# An antibody Fv against a phage head-tail connector protein

The target is a phage head-tail connector protein from Eubacteriales, and the sequence used may represent one domain of it.

Target sequence: MELQERVKIRLSDEEVIPKDNELAEYITTATDRINLRIGTAELPECMQSIAVDVAVKLVRRKYYEGIASEGADTLSTSFVANVLAEYESEFEQYLKNANKRVVKFL

Starting Fv: VH: QVQLVQSGAEVKKPGASVKVSCKASGYTFTDYLLHWVRQAPGQGLEWMGRIIPKNGDTKYAPRLQDRVTMTRDTSTSTVYMELSSLRSEDTAVYYCARNEGYGPSNKDVWGQGTTVTVSS VL: DVVMTQSPLSLPVTLGQPASISCKSSQSLVNDLGYNLLNWFQQRPGQSPRRLIYKASNRDSGVPDRFSGSGSGTDFTLKISRVEAEDVGVYYCMQSLHGRRTFGQGTRLEIK

Predicted starting complex, target first:
Amino acid sequence: MELQERVKIRLSDEEVIPKDNELAEYITTATDRINLRIGTAELPECMQSIAVDVAVKLVRRKYYEGIASEGADTLSTSFVANVLAEYESEFEQYLKNANKRVVKFL
Amino acid sequence: QVQLVQSGAEVKKPGASVKVSCKASGYTFTDYLLHWVRQAPGQGLEWMGRIIPKNGDTKYAPRLQDRVTMTRDTSTSTVYMELSSLRSEDTAVYYCARNEGYGPSNKDVWGQGTTVTVSS
Amino acid sequence: DVVMTQSPLSLPVTLGQPASISCKSSQSLVNDLGYNLLNWFQQRPGQSPRRLIYKASNRDSGVPDRFSGSGSGTDFTLKISRVEAEDVGVYYCMQSLHGRRTFGQGTRLEIK
């Protein structure tokens, strides 16, 4: 199932109506920040749920804060960092598993 | 400039149905959901449900879900609320309302109300 | 269903004096982003409702600064610092959690 469709399902009980282009941007933001945090070029399958969670929260924040997505978005950058902090243990476990694979090749 | 204009007053007998319209203007109709709220004489506000004009998806108050139907026509930017099996306690003013969101530039927009009287 | 309970239901106030209205919800109105999804509406006689406060404490555009909202979780308050004649009407709290809305019973504000 595409990440955009997963986000729409999560929002189905909300007053929020995301536009497709905005949703695509939020998913890109979420995936880029996760990839940066765990050192990957593409989003691992095990991180897809976290990317969906972040994108959902970005959509909800725009709606409940009334901020234009087009503006300077220092708050969105800080917001994504705060949300990703909730998943720090998952990121650390991913990195530990990657280190175990490297050690096994020695 | 955002406006919600509702259809005129209705007088109905018990057991009949009523269909109230709400025509939207001044904004992109499919970008915002619409709520219906009613108010019986001397009583408080009761949320009836909401519709998402983009896809027609609806959510109804549990007390009314067996009798209420909300539809929309995107070509006329109009939402409809139909209430069936009318009773005297359905006598009320019916409002449609739109929320622009939750920010300093956003506002809540209400229709003028439609009086529905159910009497034998 | 989230039940919203207002007190008092009738509020006679002397012109120029403060007024305070309480609203309690049967469950927390905080969403997963930390926002309190509690709104306050004013209905003047013969008019449609008008939103005054959103997210518990934010004034809508054009709402005089004598109106303020406070509270979190399940307990919320609307205050009018100095009541004016134009403030006569019924005040409703409303929750909008999960896209379902429920209103309090209303508080009728009148000038003594």

The site has two parts. Target S12 to D20 is an acid-rich stretch, mostly loop, that also presents V16, I17 and K19. A mostly helical patch from V56 to G66 presents R60, R61, Y63, Y64 and E65.

All structures and binding effects described here come from computation, not measurement. Numbering is sequential along each chain and follows no antibody scheme. Each mutant is made from the running best, initially the starting Fv, and its edits are carried forward only if predicted binding improves.

## The light chain at the helical patch

Light-chain K55->W replaces a CDR-L2 lysine that rests against target Y64 and hydrogen-bonds to its backbone. The model reports impaired binding to the target. The mutant cannot be placed reliably, so its contacts are unknown, but a rigid indole probably cannot reproduce the lysine's reach to the backbone.

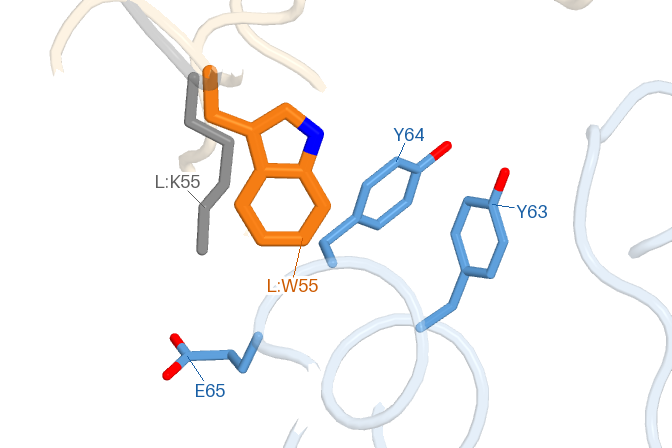
Light-chain K55->W overlaid on the earlier pose near target Y63, Y64 and E65, with the old side chain gray, the new one orange and target residues blue. Only one of the repeated predictions is pictured each time, with dashes for its possible hydrogen bonds; the text goes by what most predictions agree on, which may be fewer bonds.

Light-chain L37->Q changes a CDR-L1 leucine that also lies against target Y64. Introduced into this binder, the edit is predicted to impair binding. No dependable structure emerges, though the tyrosine ring plausibly prefers a hydrocarbon neighbor to a polar amide.

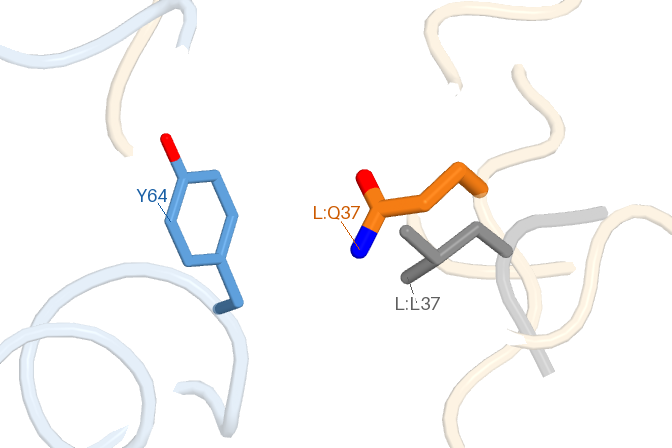
Light-chain L37->Q beside target Y64.

Light-chain Y35->F removes the hydroxyl from a CDR-L1 tyrosine that contacts target E65 and hydrogen-bonds to it. The modelled interaction loses strength against the running best. The new geometry is uncertain, but because the ring is retained, the missing hydrogen bond is the likeliest cause.

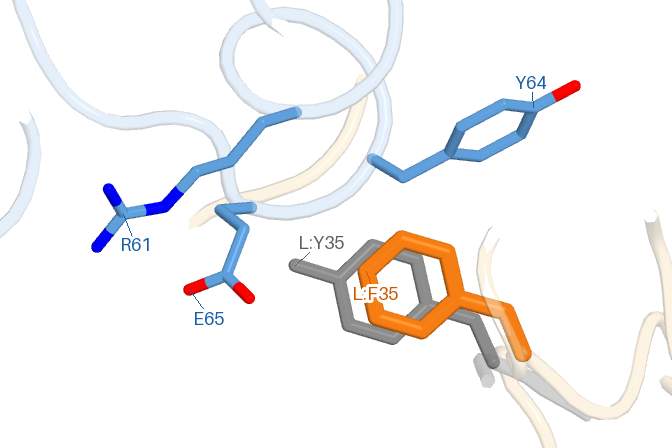
Light-chain Y35->F overlaid on the earlier pose near target R61, Y64 and E65.

Light-chain Y35->D exchanges the same partner of target E65 for a short acid. This edit weakens predicted affinity, and the binding mode is unresolved. Aspartate lacks the ring and would presumably repel the glutamate.

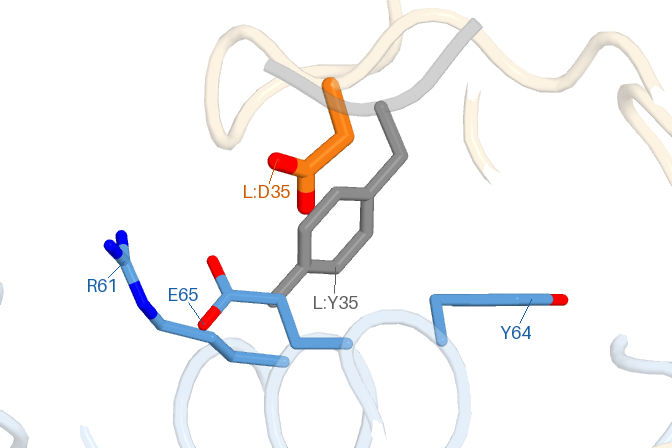
Light-chain Y35->D with target R61, Y64 and E65.

Light-chain L33->F enlarges a CDR-L1 leucine that nestles against target R60, R61 and F79. In computed binding, the mutant underperforms the running best. It has no trustworthy placement, but since both side chains are hydrophobic, size or shape is the probable difficulty.

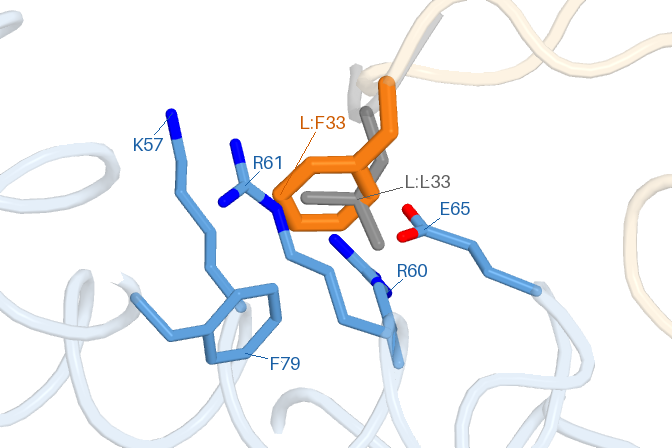
Light-chain L33->F among target K57, R60, R61, E65 and F79.

## CDR-H3 and CDR-L3 between loop and helix

Heavy-chain E100->S replaces a CDR-H3 glutamate that has no consistent contact with the target. Its predicted effect is to boost binding, and the mutant becomes the running best. The serine only grazes target Y63, while neighboring heavy-chain N99 gains a hydrogen bond to the backbone of target E15. Removing a negative charge may ease the approach of the acidic loop.

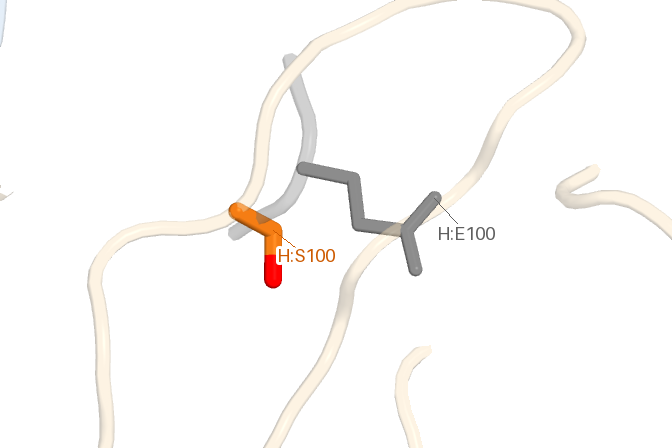
Heavy-chain E100->S, with no target residue close enough to be drawn.

Light-chain H98->D alters a CDR-L3 histidine in glancing contact with target D13. The model reports greatly impaired binding and offers no reliable complex. Repulsion between the new carboxylate and D13 is a reasonable explanation, since charge can matter even where packing is slight.

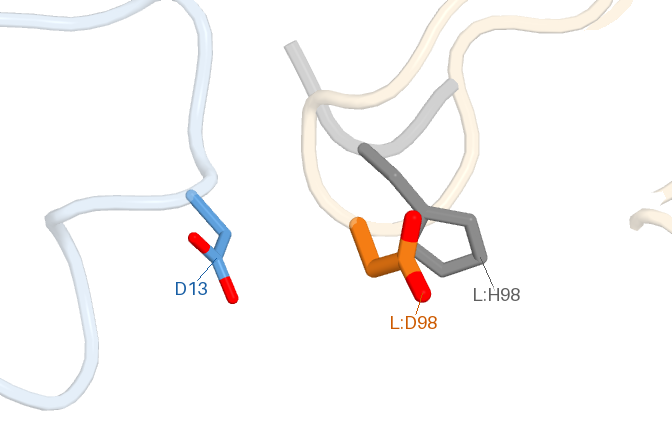
Light-chain H98->D beside target D13.

Heavy-chain N99->L/light-chain Y35->D edits both chains. The asparagine hydrogen-bonds to target Y63 and the E15 backbone, while the tyrosine lies against target Y64 and E65 and hydrogen-bonds to the latter. The predicted interaction roughly keeps the strength of the running best, so the pair is not adopted.

The Fv shifts on the target, with the leucine brushing E15 and the aspartate close to the like charge of E65. Heavy-chain D31, Y32 and L33 gain contacts with target I17, V16 and E14, respectively. Backbone hydrogen bonds from heavy-chain Y102 to target G66 and from light-chain G99 to target D13 disappear. Gains and losses may be cancelling.

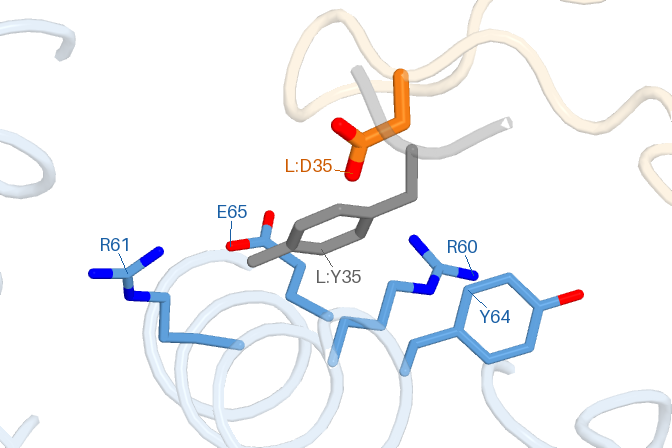
Light-chain Y35->D with target R60, R61, Y64 and E65.

Light-chain S96->R lengthens a CDR-L3 serine that just reaches target E15. The edit sharply weakens predicted affinity, and no convincing arrangement results. Although the charges look complementary, there may simply be no room for arginine.

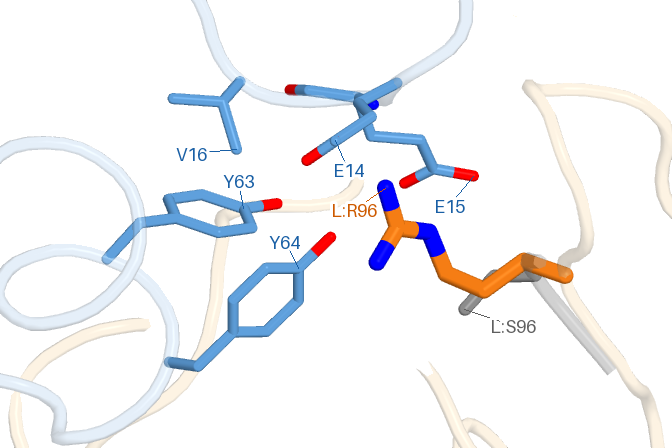
Light-chain S96->R overlaid on the earlier pose near target E14, E15, V16, Y63 and Y64.

Heavy-chain Y102->L replaces a CDR-H3 tyrosine that leans on target Y63 and Y64 and shares a backbone hydrogen bond with G66. The mutant's modelled binding falls short of the running best. Its contacts cannot be assigned, but a flat ring may suit this tyrosine-rich surface better than a branched chain.

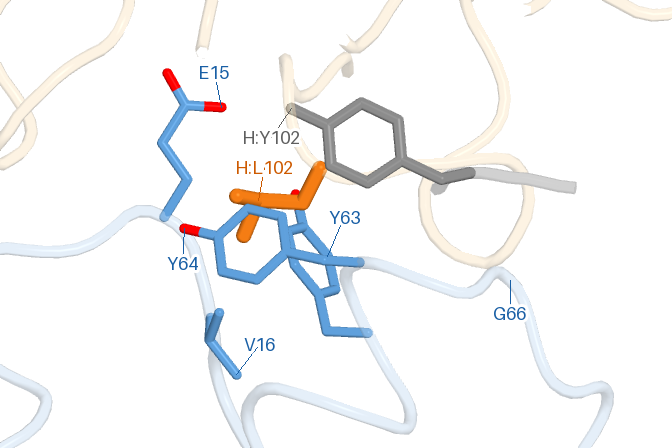
Heavy-chain Y102->L overlaid on the earlier pose near target Y63, Y64 and G66.

Heavy-chain N99->L, now alone, removes the amide that hydrogen-bonds to target Y63 and the E15 backbone. The result is a large boost in predicted binding, and the edit joins heavy-chain S100 in the running best.

The leucine itself scarcely meets target E15. However, heavy-chain D31 gains a backbone hydrogen bond with target I17, and heavy-chain Y32 and L33 settle against target V16 and D13. The backbone bonds of heavy-chain Y102 and light-chain G99 are again lost. The benefit therefore seems indirect, perhaps a better seating of the acidic loop along CDR-H1. It also suggests that light-chain Y35->D masked this gain in the earlier pair.

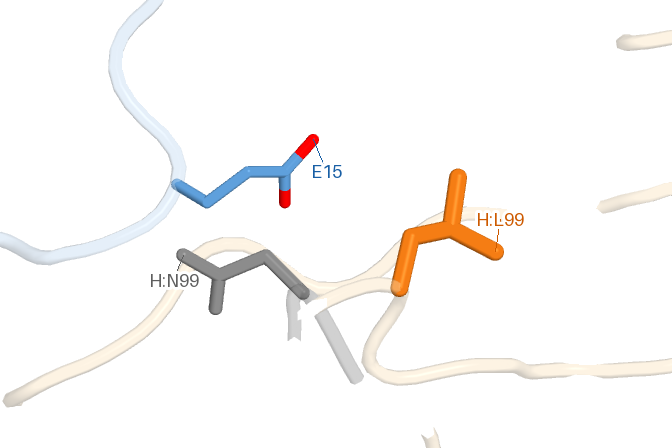
Heavy-chain N99->L beside target E15, with the old binder overlaid on the new pose.

## Along the acidic loop and its flanks

Heavy-chain T30->I/D31->I makes CDR-H1 more hydrophobic. The threonine skims target I17, while the aspartate pairs backbones with I17 and forms a salt bridge with K19. The model reports impaired binding. Both isoleucines contact target K19, and the one at position 31 also meets V16 and keeps the backbone bond. The salt bridge is gone, however, and heavy-chain L33 leaves target D13 and I17. The added packing apparently fails to cover these losses, though neither edit is tested alone.

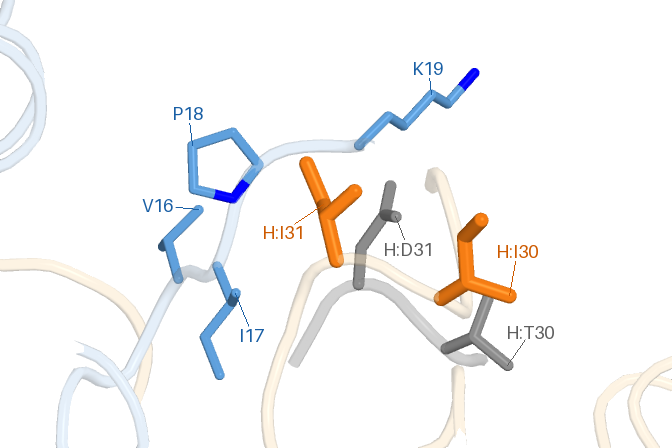
Heavy-chain T30->I/D31->I with target V16, I17, P18 and K19.

Heavy-chain S100->G/light-chain R101->W changes two neighbors of target E15. The serine now rests on E15 and hydrogen-bonds to target Y63, while the arginine forms a salt bridge with E15 and bonds to the D13 backbone. Introduced together, the edits are predicted to impair binding. Glycine makes no lasting contact, and tryptophan touches and hydrogen-bonds to E15 without balancing its charge. Heavy-chain L99 gains packing, but heavy-chain L33 and I52 lose some. The missing salt bridge, the missing serine contacts or both could be responsible.

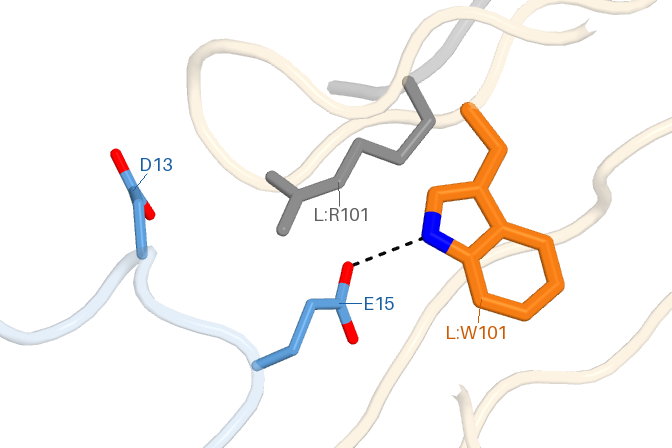
Light-chain R101->W with target D13 and E15.

Heavy-chain R50->H/light-chain G99->R removes one arginine and adds another. The original forms a salt bridge with target D13 and bonds to the S12 backbone, while the glycine lightly touches D13. The computed interaction loses much strength against the running best. Histidine hardly reaches S12, and the new arginine lies against S12 and D13 without a salt bridge. Heavy-chain K59 and L33 also lose their hold on D13. The edits cannot be separated, but the placement of positive charge appears to matter more than its mere presence.

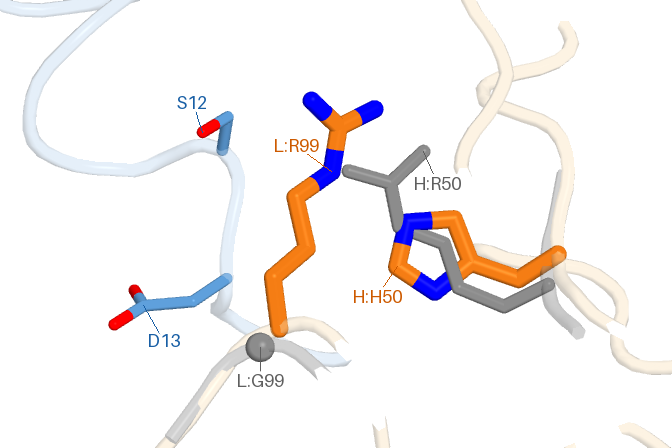
Heavy-chain R50->H/light-chain G99->R with target S12 and D13.

Heavy-chain Y32->Q/L33->R alters a tyrosine that contacts target V16 and a leucine that contacts target D13, E14, E15 and I17, pairing backbones with E15. The edits greatly weaken predicted affinity. Glutamine still meets V16. Arginine keeps the E14 and E15 contacts and adds hydrogen bonds to the backbone of target L11, S12 and E14, but gives up packing with D13 and I17. Heavy-chain R50 also loses its salt bridge to D13. The arginine may disrupt more than its new bonds repay, although loss of the tyrosine ring could contribute.

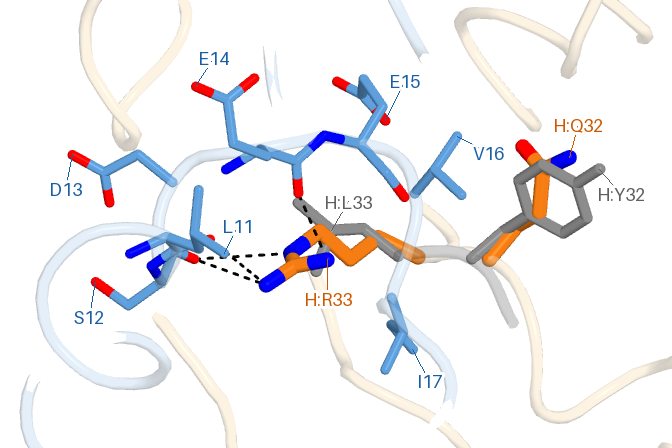
Heavy-chain Y32->Q/L33->R along target L11 to I17.

## CDR-H2 and CDR-H3 across the site

Heavy-chain K54->Y replaces a CDR-H2 lysine that forms a salt bridge with target D20. In predicted binding, the mutant falls far below the running best. Tyrosine makes only marginal contact with target K8 and D20, so an ion pair seems to be surrendered for little return.

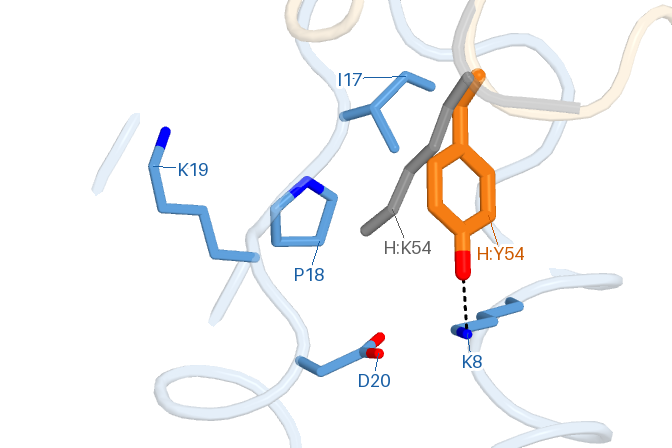
Heavy-chain K54->Y with target K8 and I17 to D20.

Heavy-chain I52->N/Y102->H changes an isoleucine lying against target S12 and I17 and a tyrosine now lying against target K62, Y63 and G66. The predicted effect is to boost binding, and both edits enter the running best. Asparagine retains the I17 contact, and histidine sits against Y64. Heavy-chain K54 gains packing with target I17, and heavy-chain P104 with target E65 and G66, while light-chain K55 loses its packing with Y64. A smaller ring may let CDR-H3 settle while keeping the flat face that leucine lacks, but neither edit can be credited separately.

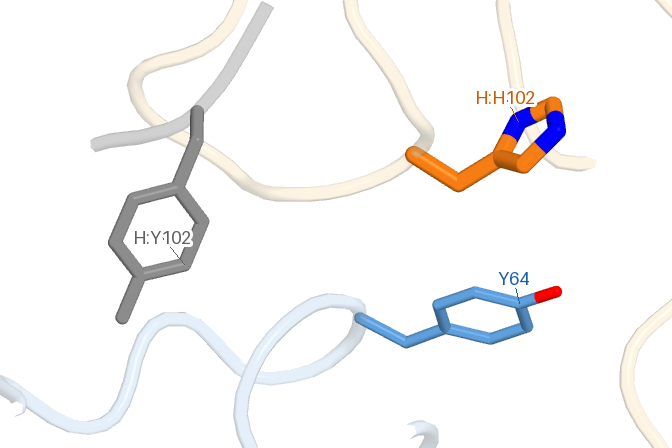
Heavy-chain Y102->H beside target Y64, with the old binder overlaid on the new pose.

## The whole interface

The best design overall carries heavy-chain I52->N/N99->L/E100->S/Y102->H and an unchanged light chain. Its predicted binding is far better than that of the starting Fv, and its interface is modelled with confidence.

Final Fv: VH: QVQLVQSGAEVKKPGASVKVSCKASGYTFTDYLLHWVRQAPGQGLEWMGRINPKNGDTKYAPRLQDRVTMTRDTSTSTVYMELSSLRSEDTAVYYCARLSGHGPSNKDVWGQGTTVTVSS VL: DVVMTQSPLSLPVTLGQPASISCKSSQSLVNDLGYNLLNWFQQRPGQSPRRLIYKASNRDSGVPDRFSGSGSGTDFTLKISRVEAEDVGVYYCMQSLHGRRTFGQGTRLEIK

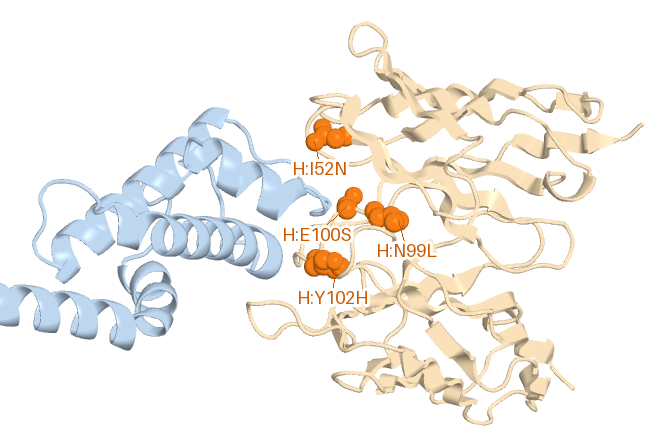
The final complex, with the target pale blue, the binder pale orange and side chains that differ from the start as orange spheres.

Along the acidic loop, the predictions favor precisely placed opposite charges: heavy-chain R50 and K59 for target D13, light-chain R101 for target E15, heavy-chain K54 for target D20, and heavy-chain D31 for target K19. Of these, only K54 is tested alone. CDR-H1 pairs with the backbone of target E15 and I17 and packs through heavy-chain Y32 and L33. Nearby, leucine is favored at heavy-chain 99 and a small, neutral serine at 100, apparently in large part for their effect on neighboring contacts.

At the helical patch, the predictions favor light-chain leucines at 33 and 37, a tyrosine at 35 to hydrogen-bond with target E65, and a lysine at 55 to reach the target Y64 backbone. Light-chain D32 pairs with target R60. Heavy-chain 102 appears to prefer a ring, with histidine doing best when accompanied by asparagine at heavy-chain 52.

The predictions disfavor new acids near target D13 or E65, bulkier residues at light-chain 33, 55 and 96, and the exchange of established salt bridges for extra packing or hydrogen bonds.